Biochemist: Which surface does the nanobody cover on our target, a DUF3293 domain-containing protein from Actinomycetota?

The target sequence is MASAYGSDEIWEVFDDSIVRIRVAPERWITYGVDPCPYPEPLFGVTGWNPGEERPLDDNERANDRLAERLRAEGIEHVDAVGSAPDHSWSEPGFVLIGTDRATALRLAREFGQLAIHEMTRGRLGVVKTGITTPDAE

The starting nanobody is QVQLQESGGGLVQAGGSLRLSCAVSGITFDRATLYWYRQAPGKQRELVAIILRNGEAKYADSAKGRFTISRDNTKNTVYLQMDNLKPEDTAVYYCNALRRGVHYWGQGTQVTVSS

Co-folded model of the target and the binder:
């Protein structure tokens, strides 16, 4: 994942990714594989690696800020992890519950993210935020 | 119409081998991630192996060193070579393909390992 930032390859990485969702303190599911208890549509949003790989501490602080923003806006959310199918890379984030695409896109843009995931009917869709990297232009 | 059809299951003695096949149609096979899952009676379905588009493979701990996942993009087929089989490998084995955010499932093939 990190090596694809700054190129069109990143879109294939997003298309091939999976999302695991925390459904209980010690239980995670894979969206589209396991039953999901949350009402759809669901949105995956992260503060991790905004358009480029970032240091771990920066990523953790960004996710803390995103979580604080979600709480401040009253948006229900649970922990989630976007990853490669084989888990060779992982990006912690959140699944937003009971909100809409426009809200998820707004938050993702504020956190510099290239895409969000939209989850409906077992499909993990990629929705572009419209943010580009300087190298991609 | 997406179709995944497993074959190659059956009854085998402990220590034996089986090769499972899964023929896939209706998706762009060479861009899909392929999986084998299994489900034993009374247990949750579990991941056995993954093979990525570029041919890289990963295995659950229970399968490492005994099972080999492979793919043939000219035949749109994914395989699971299972060696040194044990009674605890008894399960229905499911083929799964991930393409563009959707998981597609086969109907499963029974593997029974007798002691």
């Amino acid at each position: 994942m990190a090596s694809a930032y700054g190129s069109d390859e990143i879109w294939e990485v997003f298309d091939d990714s999976i999302v695991r969702i925390r459904v209980a303190p010690e239980r995670w599911i894979t969206y589209g594989v396991d039953p999901c208890p949350y009402p759809e549509p669901l949105f995956g949003v992260t503060g991790w690696n905004p358009g480029e790989e970032r240091p771990l501490d920066d990523n953790e602080r960004a996710n803390d800020r995103l979580a604080e923003r979600l709480r401040a806006e009253g948006i229900e959310h649970v922990d989630a992890v976007g990853s490669a199918p084989d888990h060779s890379w992982s990006e912690p984030g959140f699944v937003l519950i009971g909100t809409d695409r426009a809200t998820a896109l707004r938050l993702a843009r504020e956190f510099g993210q290239l895409a969000i995931h939209e989850m409906t009917r077992g499909r993990l869709g990629v929705v572009k935020t419209g943010i580009t990297t300087p190298d991609a232009e | 119409q997406v179709q995944l059809q497993e074959s190659g299951g059956g009854l085998v003695q402990a220590g034996g081998s089986l090769r499972l096949s899964c023929a896939v149609s209706g998706i762009t096979f060479d861009r899909a991630t392929l999986y084998w899952y299994r489900q034993a009676p009374g247990k949750q379905r579990e991941l056995v192996a993954i093979i990525l588009r570029n041919g890289e493979a990963k295995y659950a701990d229970s399968a490492k060193g005994r099972f080999t996942i492979s793919r043939d993009n000219t035949k749109n087929t994914v395989y699971l070579q299972m060696d040194n089989l044990k009674p605890e490998d008894t399960a229905v084995y499911y083929c799964n393909a991930l393409r563009r955010g959707v998981h597609y499932w086969g109907q499963g093939t029974q593997v029974t390992v007798s002691s």

Structural biologist: It covers an acidic helical patch at target E12, D15 and D16, loops at G32–V33 and P85–D86, and a strand at R123–L124. Numbering runs sequentially along each chain, without an antibody scheme. The structures and binding effects all come from computation, with nothing measured.

Biochemist: Take the starting nanobody as the baseline. Its R31, in CDR1, forms a salt bridge with target E12, and its L52, in CDR2, rests against target P85 and D86. Which way would R31A/L52E move binding?

Structural biologist: Sharply downward, the prediction says, and no reliable complex emerges. Alanine cannot make the salt bridge, and glutamate brings negative charge toward target D86. Either could be responsible.

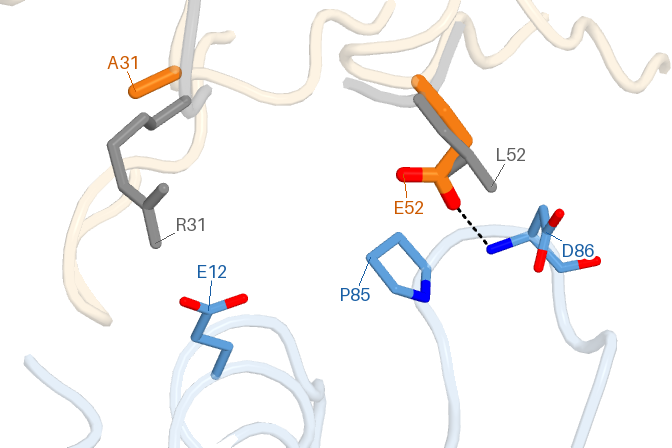
R31A/L52E beside target E12, P85 and D86, with old side chains gray, new ones orange and target residues blue. Each close-up shows one of several predicted models, with close polar atoms joined by dashes; the text counts only contacts that most of the models share.

Biochemist: Binder G101, in CDR3, makes a backbone-to-backbone hydrogen bond with target L124. Does the G101T variant bind more tightly?

Structural biologist: No, predicted binding is far weaker, with no convincing placement. Threonine's branched side chain may crowd that close backbone approach.

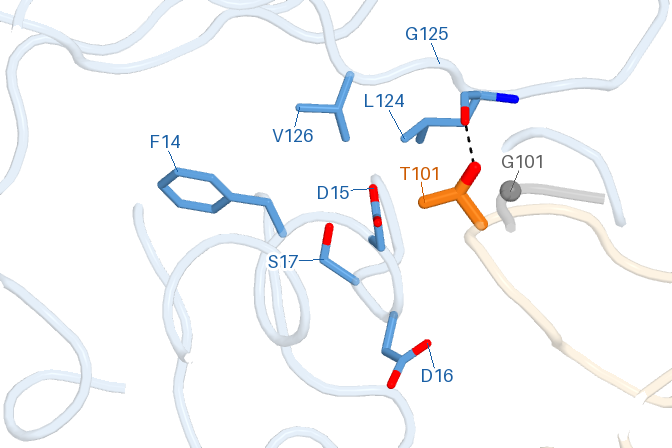
G101T with target F14 to S17 and L124 to V126.

Biochemist: Binder L52 lies on target P85 and D86, while L98 in CDR3 only grazes target D16, S17, I18 and P85. Is L52M/L98I bad news?

Structural biologist: Yes, modelled binding suffers badly, and the complex is uncertain. Both substitutions stay hydrophobic, so shape may matter, but this variant cannot separate them.

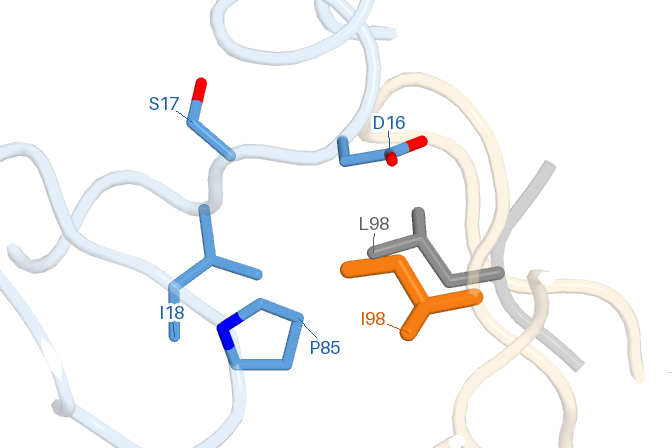
L98I near target D16, S17, I18 and P85.

Biochemist: Does G101Y, at the glycine bonded to target L124, make the association less stable?

Structural biologist: Yes, much less stable in the prediction, with no dependable binding geometry. Like threonine, the ring probably needs room that glycine doesn't.

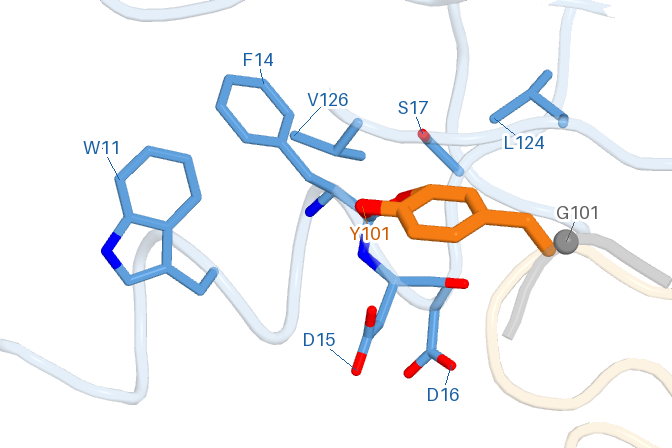
G101Y amid target W11, F14 to S17, L124 and V126.

Biochemist: L52E/R53K changes the leucine against target P85 and D86, plus the CDR2 arginine that forms salt bridges with target E12 and D16. Does it hold on more tightly?

Structural biologist: Seemingly not; its predicted grip loosens greatly, and its position is unresolved. Lysine keeps the positive charge, so I suspect the glutamate near target D86, though it isn't isolated.

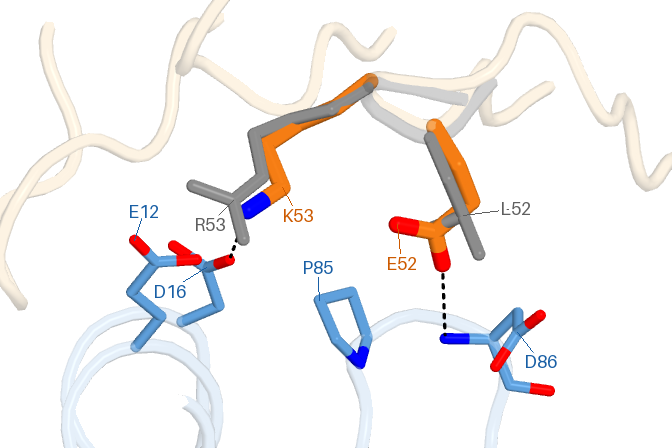
L52E/R53K beside target E12, D16, P85 and D86.

Biochemist: If L52Y were the only difference, at that same contact with target P85 and D86, would binding remain the same?

Structural biologist: No, it is predicted to fall steeply, leaving no trustworthy complex. A rigid aromatic ring may be too bulky against this loop.

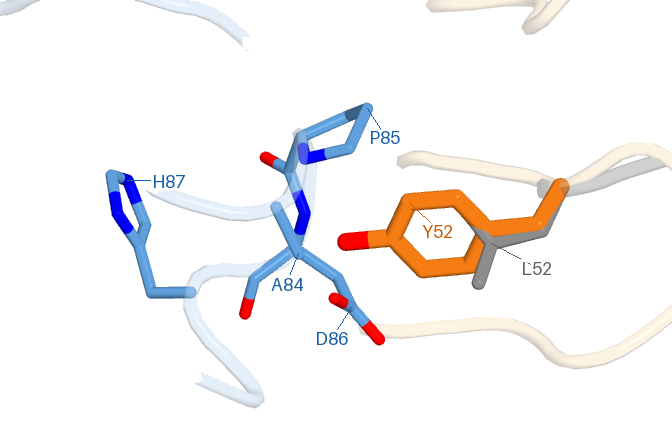
L52Y laid onto the earlier design's pose, beside target A84 to H87.

Biochemist: Binder H103, in CDR3, sits against target G32 and V33. Where would H103Y take binding?

Structural biologist: A long way down, by the prediction, with no settled arrangement. The larger ring and its hydroxyl may not fit where histidine does.

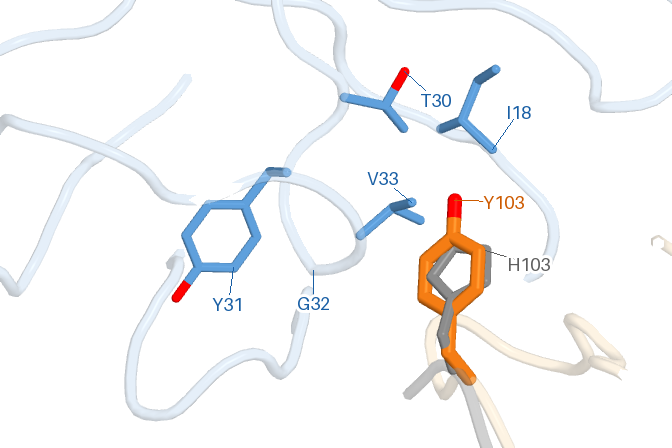
H103Y near target I18 and T30 to V33.

Biochemist: Does L52M alone, replacing the leucine on target P85 and D86, bind more tightly than the baseline?

Structural biologist: Yes, predicted binding is tighter, and this becomes the baseline. Methionine touches the same residues, although binder I50 eases away from target D86. A flexible, unbranched chain may fit the loop better. This also points to L98I as the liability in the earlier pair.

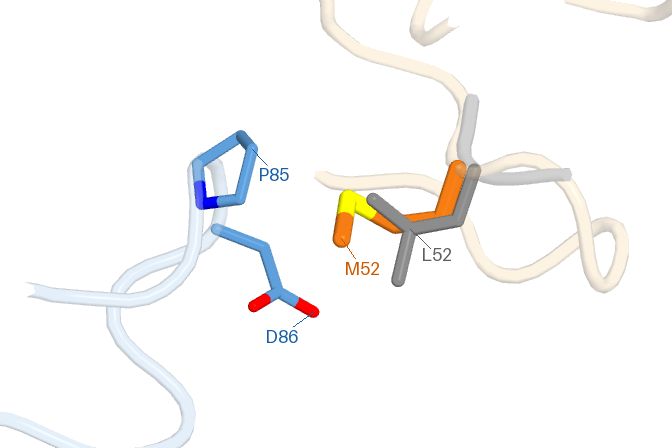
L52M against target P85 and D86.

Biochemist: M52L/H103F restores leucine against target P85 and D86 and replaces the histidine on target G32 and V33. Is that bad news?

Structural biologist: Yes, computed binding suffers. Leucine keeps those contacts, and phenylalanine adds target T30 to histidine's. Giving up methionine could explain the decline, so I can't blame phenylalanine, which unlike tyrosine still allows a defined complex.

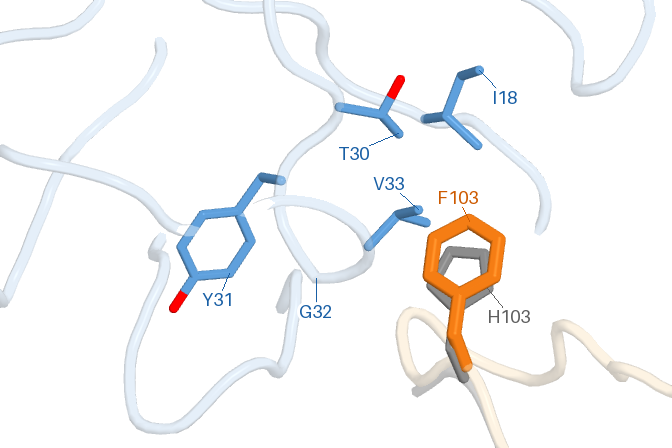
H103F beside target I18 and T30 to V33.

Biochemist: Binder R53 pairs with target E12 and D16. Does R53K by itself destabilize the association?

Structural biologist: No, the modelled association becomes more stable, so K53 joins M52 in the baseline. Lysine keeps only the salt bridge to target D16, and the contacts don't explain the gain. It does deepen my suspicion of the glutamate in L52E/R53K.

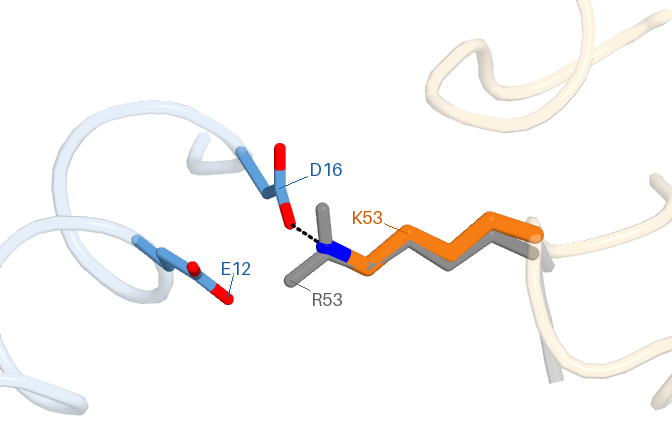
R53K near target E12 and D16.

Biochemist: Binder L98 just brushes target D16, S17, I18 and P85. Does the L98D variant hold on more tightly?

Structural biologist: Apparently not; the predicted grip is far looser, with no credible docking. Aspartate may be repelled by target D16. Since isoleucine also looks harmful, leucine's shape may help support CDR3.

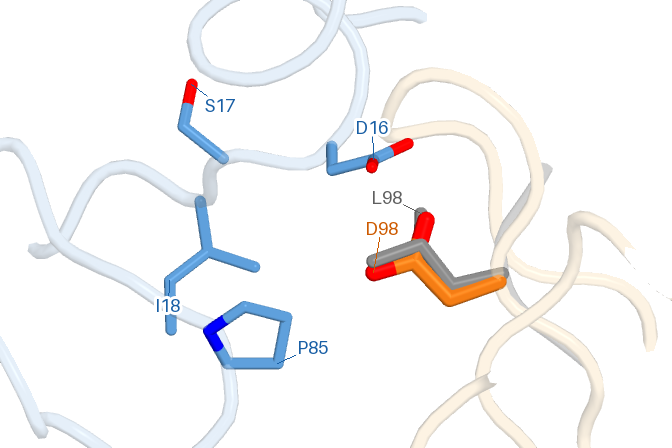
L98D laid onto the earlier design's pose, near target D16, S17, I18 and P85.

Biochemist: Binder I50, in CDR2, now makes only glancing contact with target P85 and D86. Would binding stay the same with I50N?

Structural biologist: No, it is expected to drop heavily, and the placement is unreliable. Such light contact hardly explains that. Perhaps isoleucine supports neighboring binder side chains in a way polar asparagine cannot.

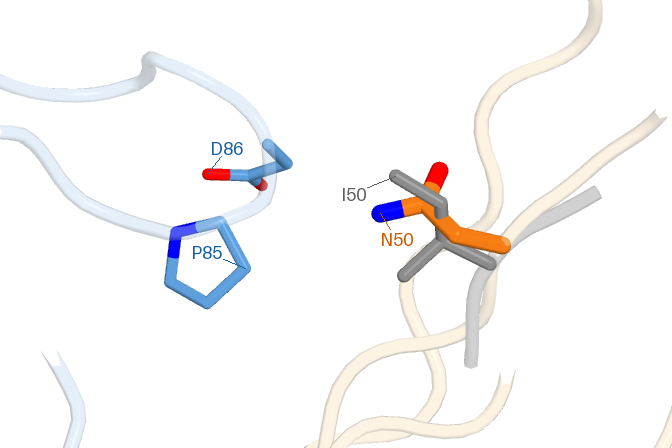
I50N near target P85 and D86.

Biochemist: Suppose the baseline acquires G101S, at the backbone link to target L124. Which way does binding go?

Structural biologist: Steeply downward in the prediction, again without a clear complex. Even a small side chain seems unwelcome, so the site probably needs glycine's compactness or its backbone freedom.

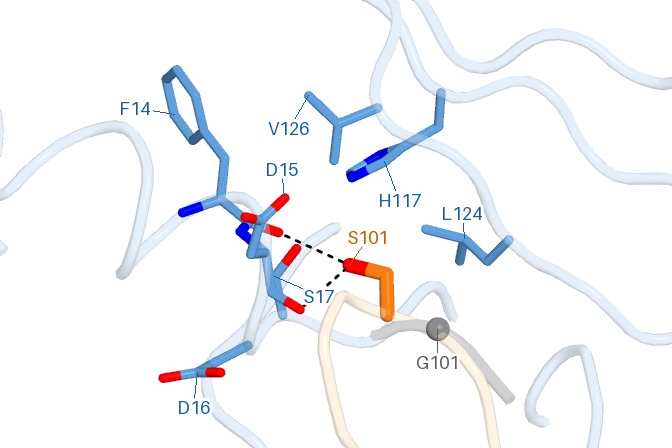
G101S amid target F14 to S17, H117, L124 and V126.

Biochemist: Binder E56, in CDR2, sits close to the similarly charged target D86. Does E56Q bind more tightly?

Structural biologist: No, predicted binding is essentially unchanged, and the baseline keeps E56. Glutamine removes the charge but scarcely reaches target D86. Any repulsion there seems to cost little.

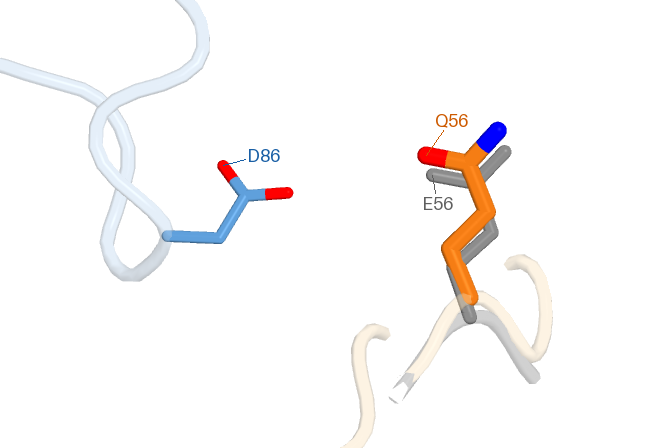
E56Q near target D86.

Biochemist: Binder M52 contacts target P85 and D86, and V102 in CDR3 leans on target R123. Is M52V/V102R bad news?

Structural biologist: No, good news: predicted binding rises, and both enter the baseline. V52 touches just target D86. R102 still lies against target R123 and adds a hydrogen bond to the backbone of target R121. Elsewhere, binder Y35 hydrogen-bonds to the target P85 backbone, I50 regains target D86, and the binder R100 backbone bonds to target R123. Arginine's reach may secure CDR3 while smaller valine lets the other loop settle, but neither is isolated.

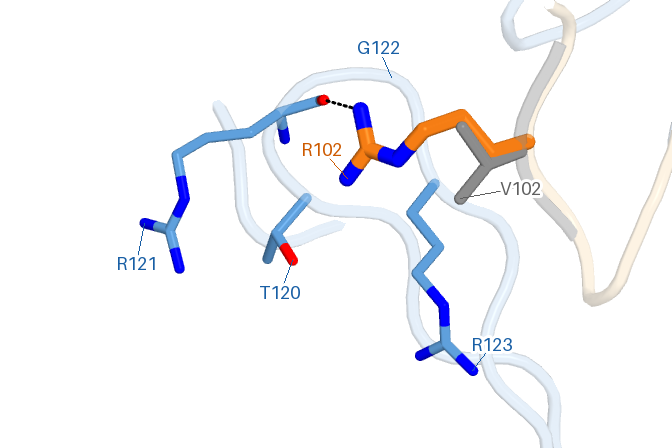
V102R beside target T120 to R123.

Biochemist: V52M/E56S changes the valine touching target D86 and the glutamate near it. Does the association become less stable?

Structural biologist: No, computed stability is about the same, so the baseline stands. Methionine recovers target P85, and serine only skims target D86. Binder Y35 loses its hydrogen bond, I50 its packing and framework-adjacent K58 its salt bridge to target D86. Gains and losses may cancel, and valine doesn't appear indispensable.

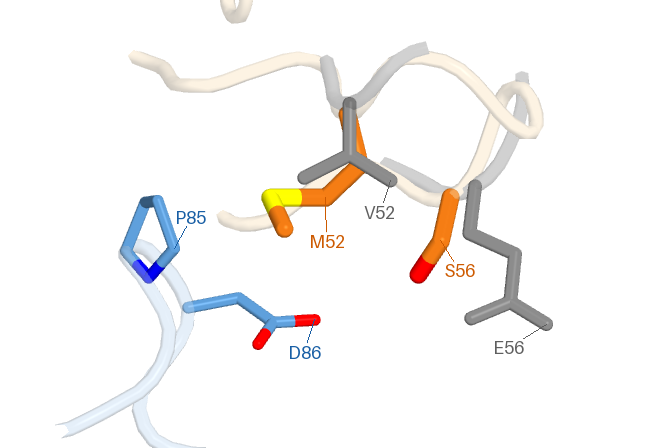
V52M/E56S beside target P85 and D86.

Biochemist: Binder T33, in CDR1, rests on target P85. K58, in CDR2, packs against target D86, forms a salt bridge with it and hydrogen-bonds to its backbone. Does T33F/K58Y hold on more tightly?

Structural biologist: Seemingly not; the modelled grip loosens greatly. F33 touches target D16 and P85, Y58 packs against and hydrogen-bonds to target D86, and binder L98 gains packing on target P85. But the salt bridge goes, along with binder Y35's hydrogen bond and I50's packing. Lost charge pairing or aromatic crowding could each be the cause.

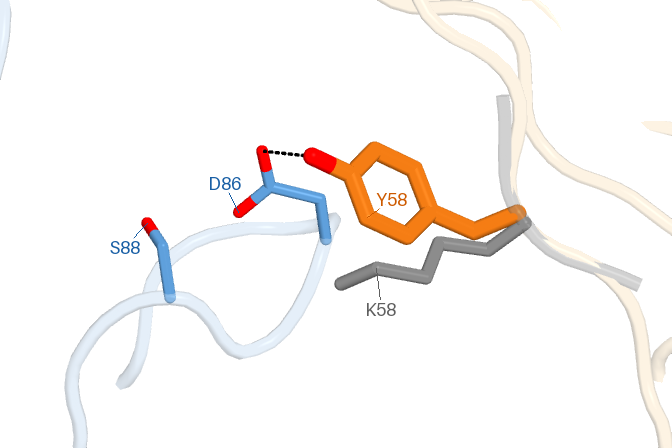
K58Y beside target D86 and S88.

Biochemist: Which design comes out best overall?

Structural biologist: The one carrying L52V/R53K/V102R. It is predicted to bind far better than the starting nanobody, with moderate confidence in the interface.

Its sequence is QVQLQESGGGLVQAGGSLRLSCAVSGITFDRATLYWYRQAPGKQRELVAIIVKNGEAKYADSAKGRFTISRDNTKNTVYLQMDNLKPEDTAVYYCNALRRGRHYWGQGTQVTVSS

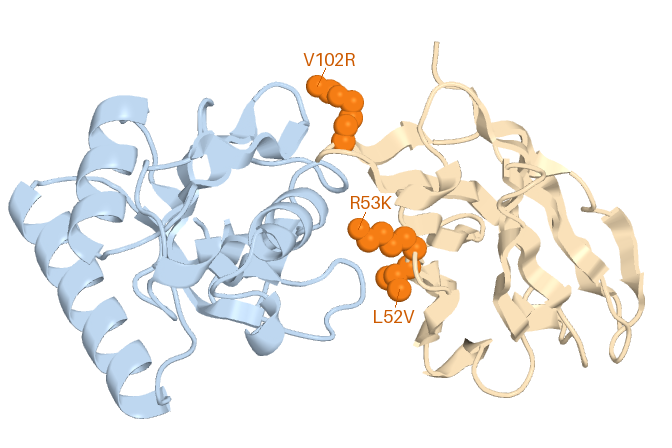
The final complex, with the target pale blue, the binder pale orange and side chains that differ from the start as orange spheres.

Biochemist: So what does this target want from a binder?

Structural biologist: Along the target strand, the predictions favor glycine at binder 101, bonded to the L124 backbone. Binder R100 and R102 add hydrogen bonds to target R123 and R121, though R102's benefit is never isolated. Binder H103 and framework W105 cover the target loop around V33.

Around target P85 and D86, they favor a moderate hydrophobic side chain at binder 52, methionine or valine, with T33, Y35 and I50 retained. They also favor positive partners for the target's aspartates: binder K53 for D16 and K58 for D86. Binder 56 appears tolerant, whereas L98 is worth keeping despite its light contact.

On the binder, they argue against replacing G101, tyrosine at 52 or 103, asparagine at 50, aspartate or isoleucine at 98, the T33F/K58Y pair, and probably glutamate at 52.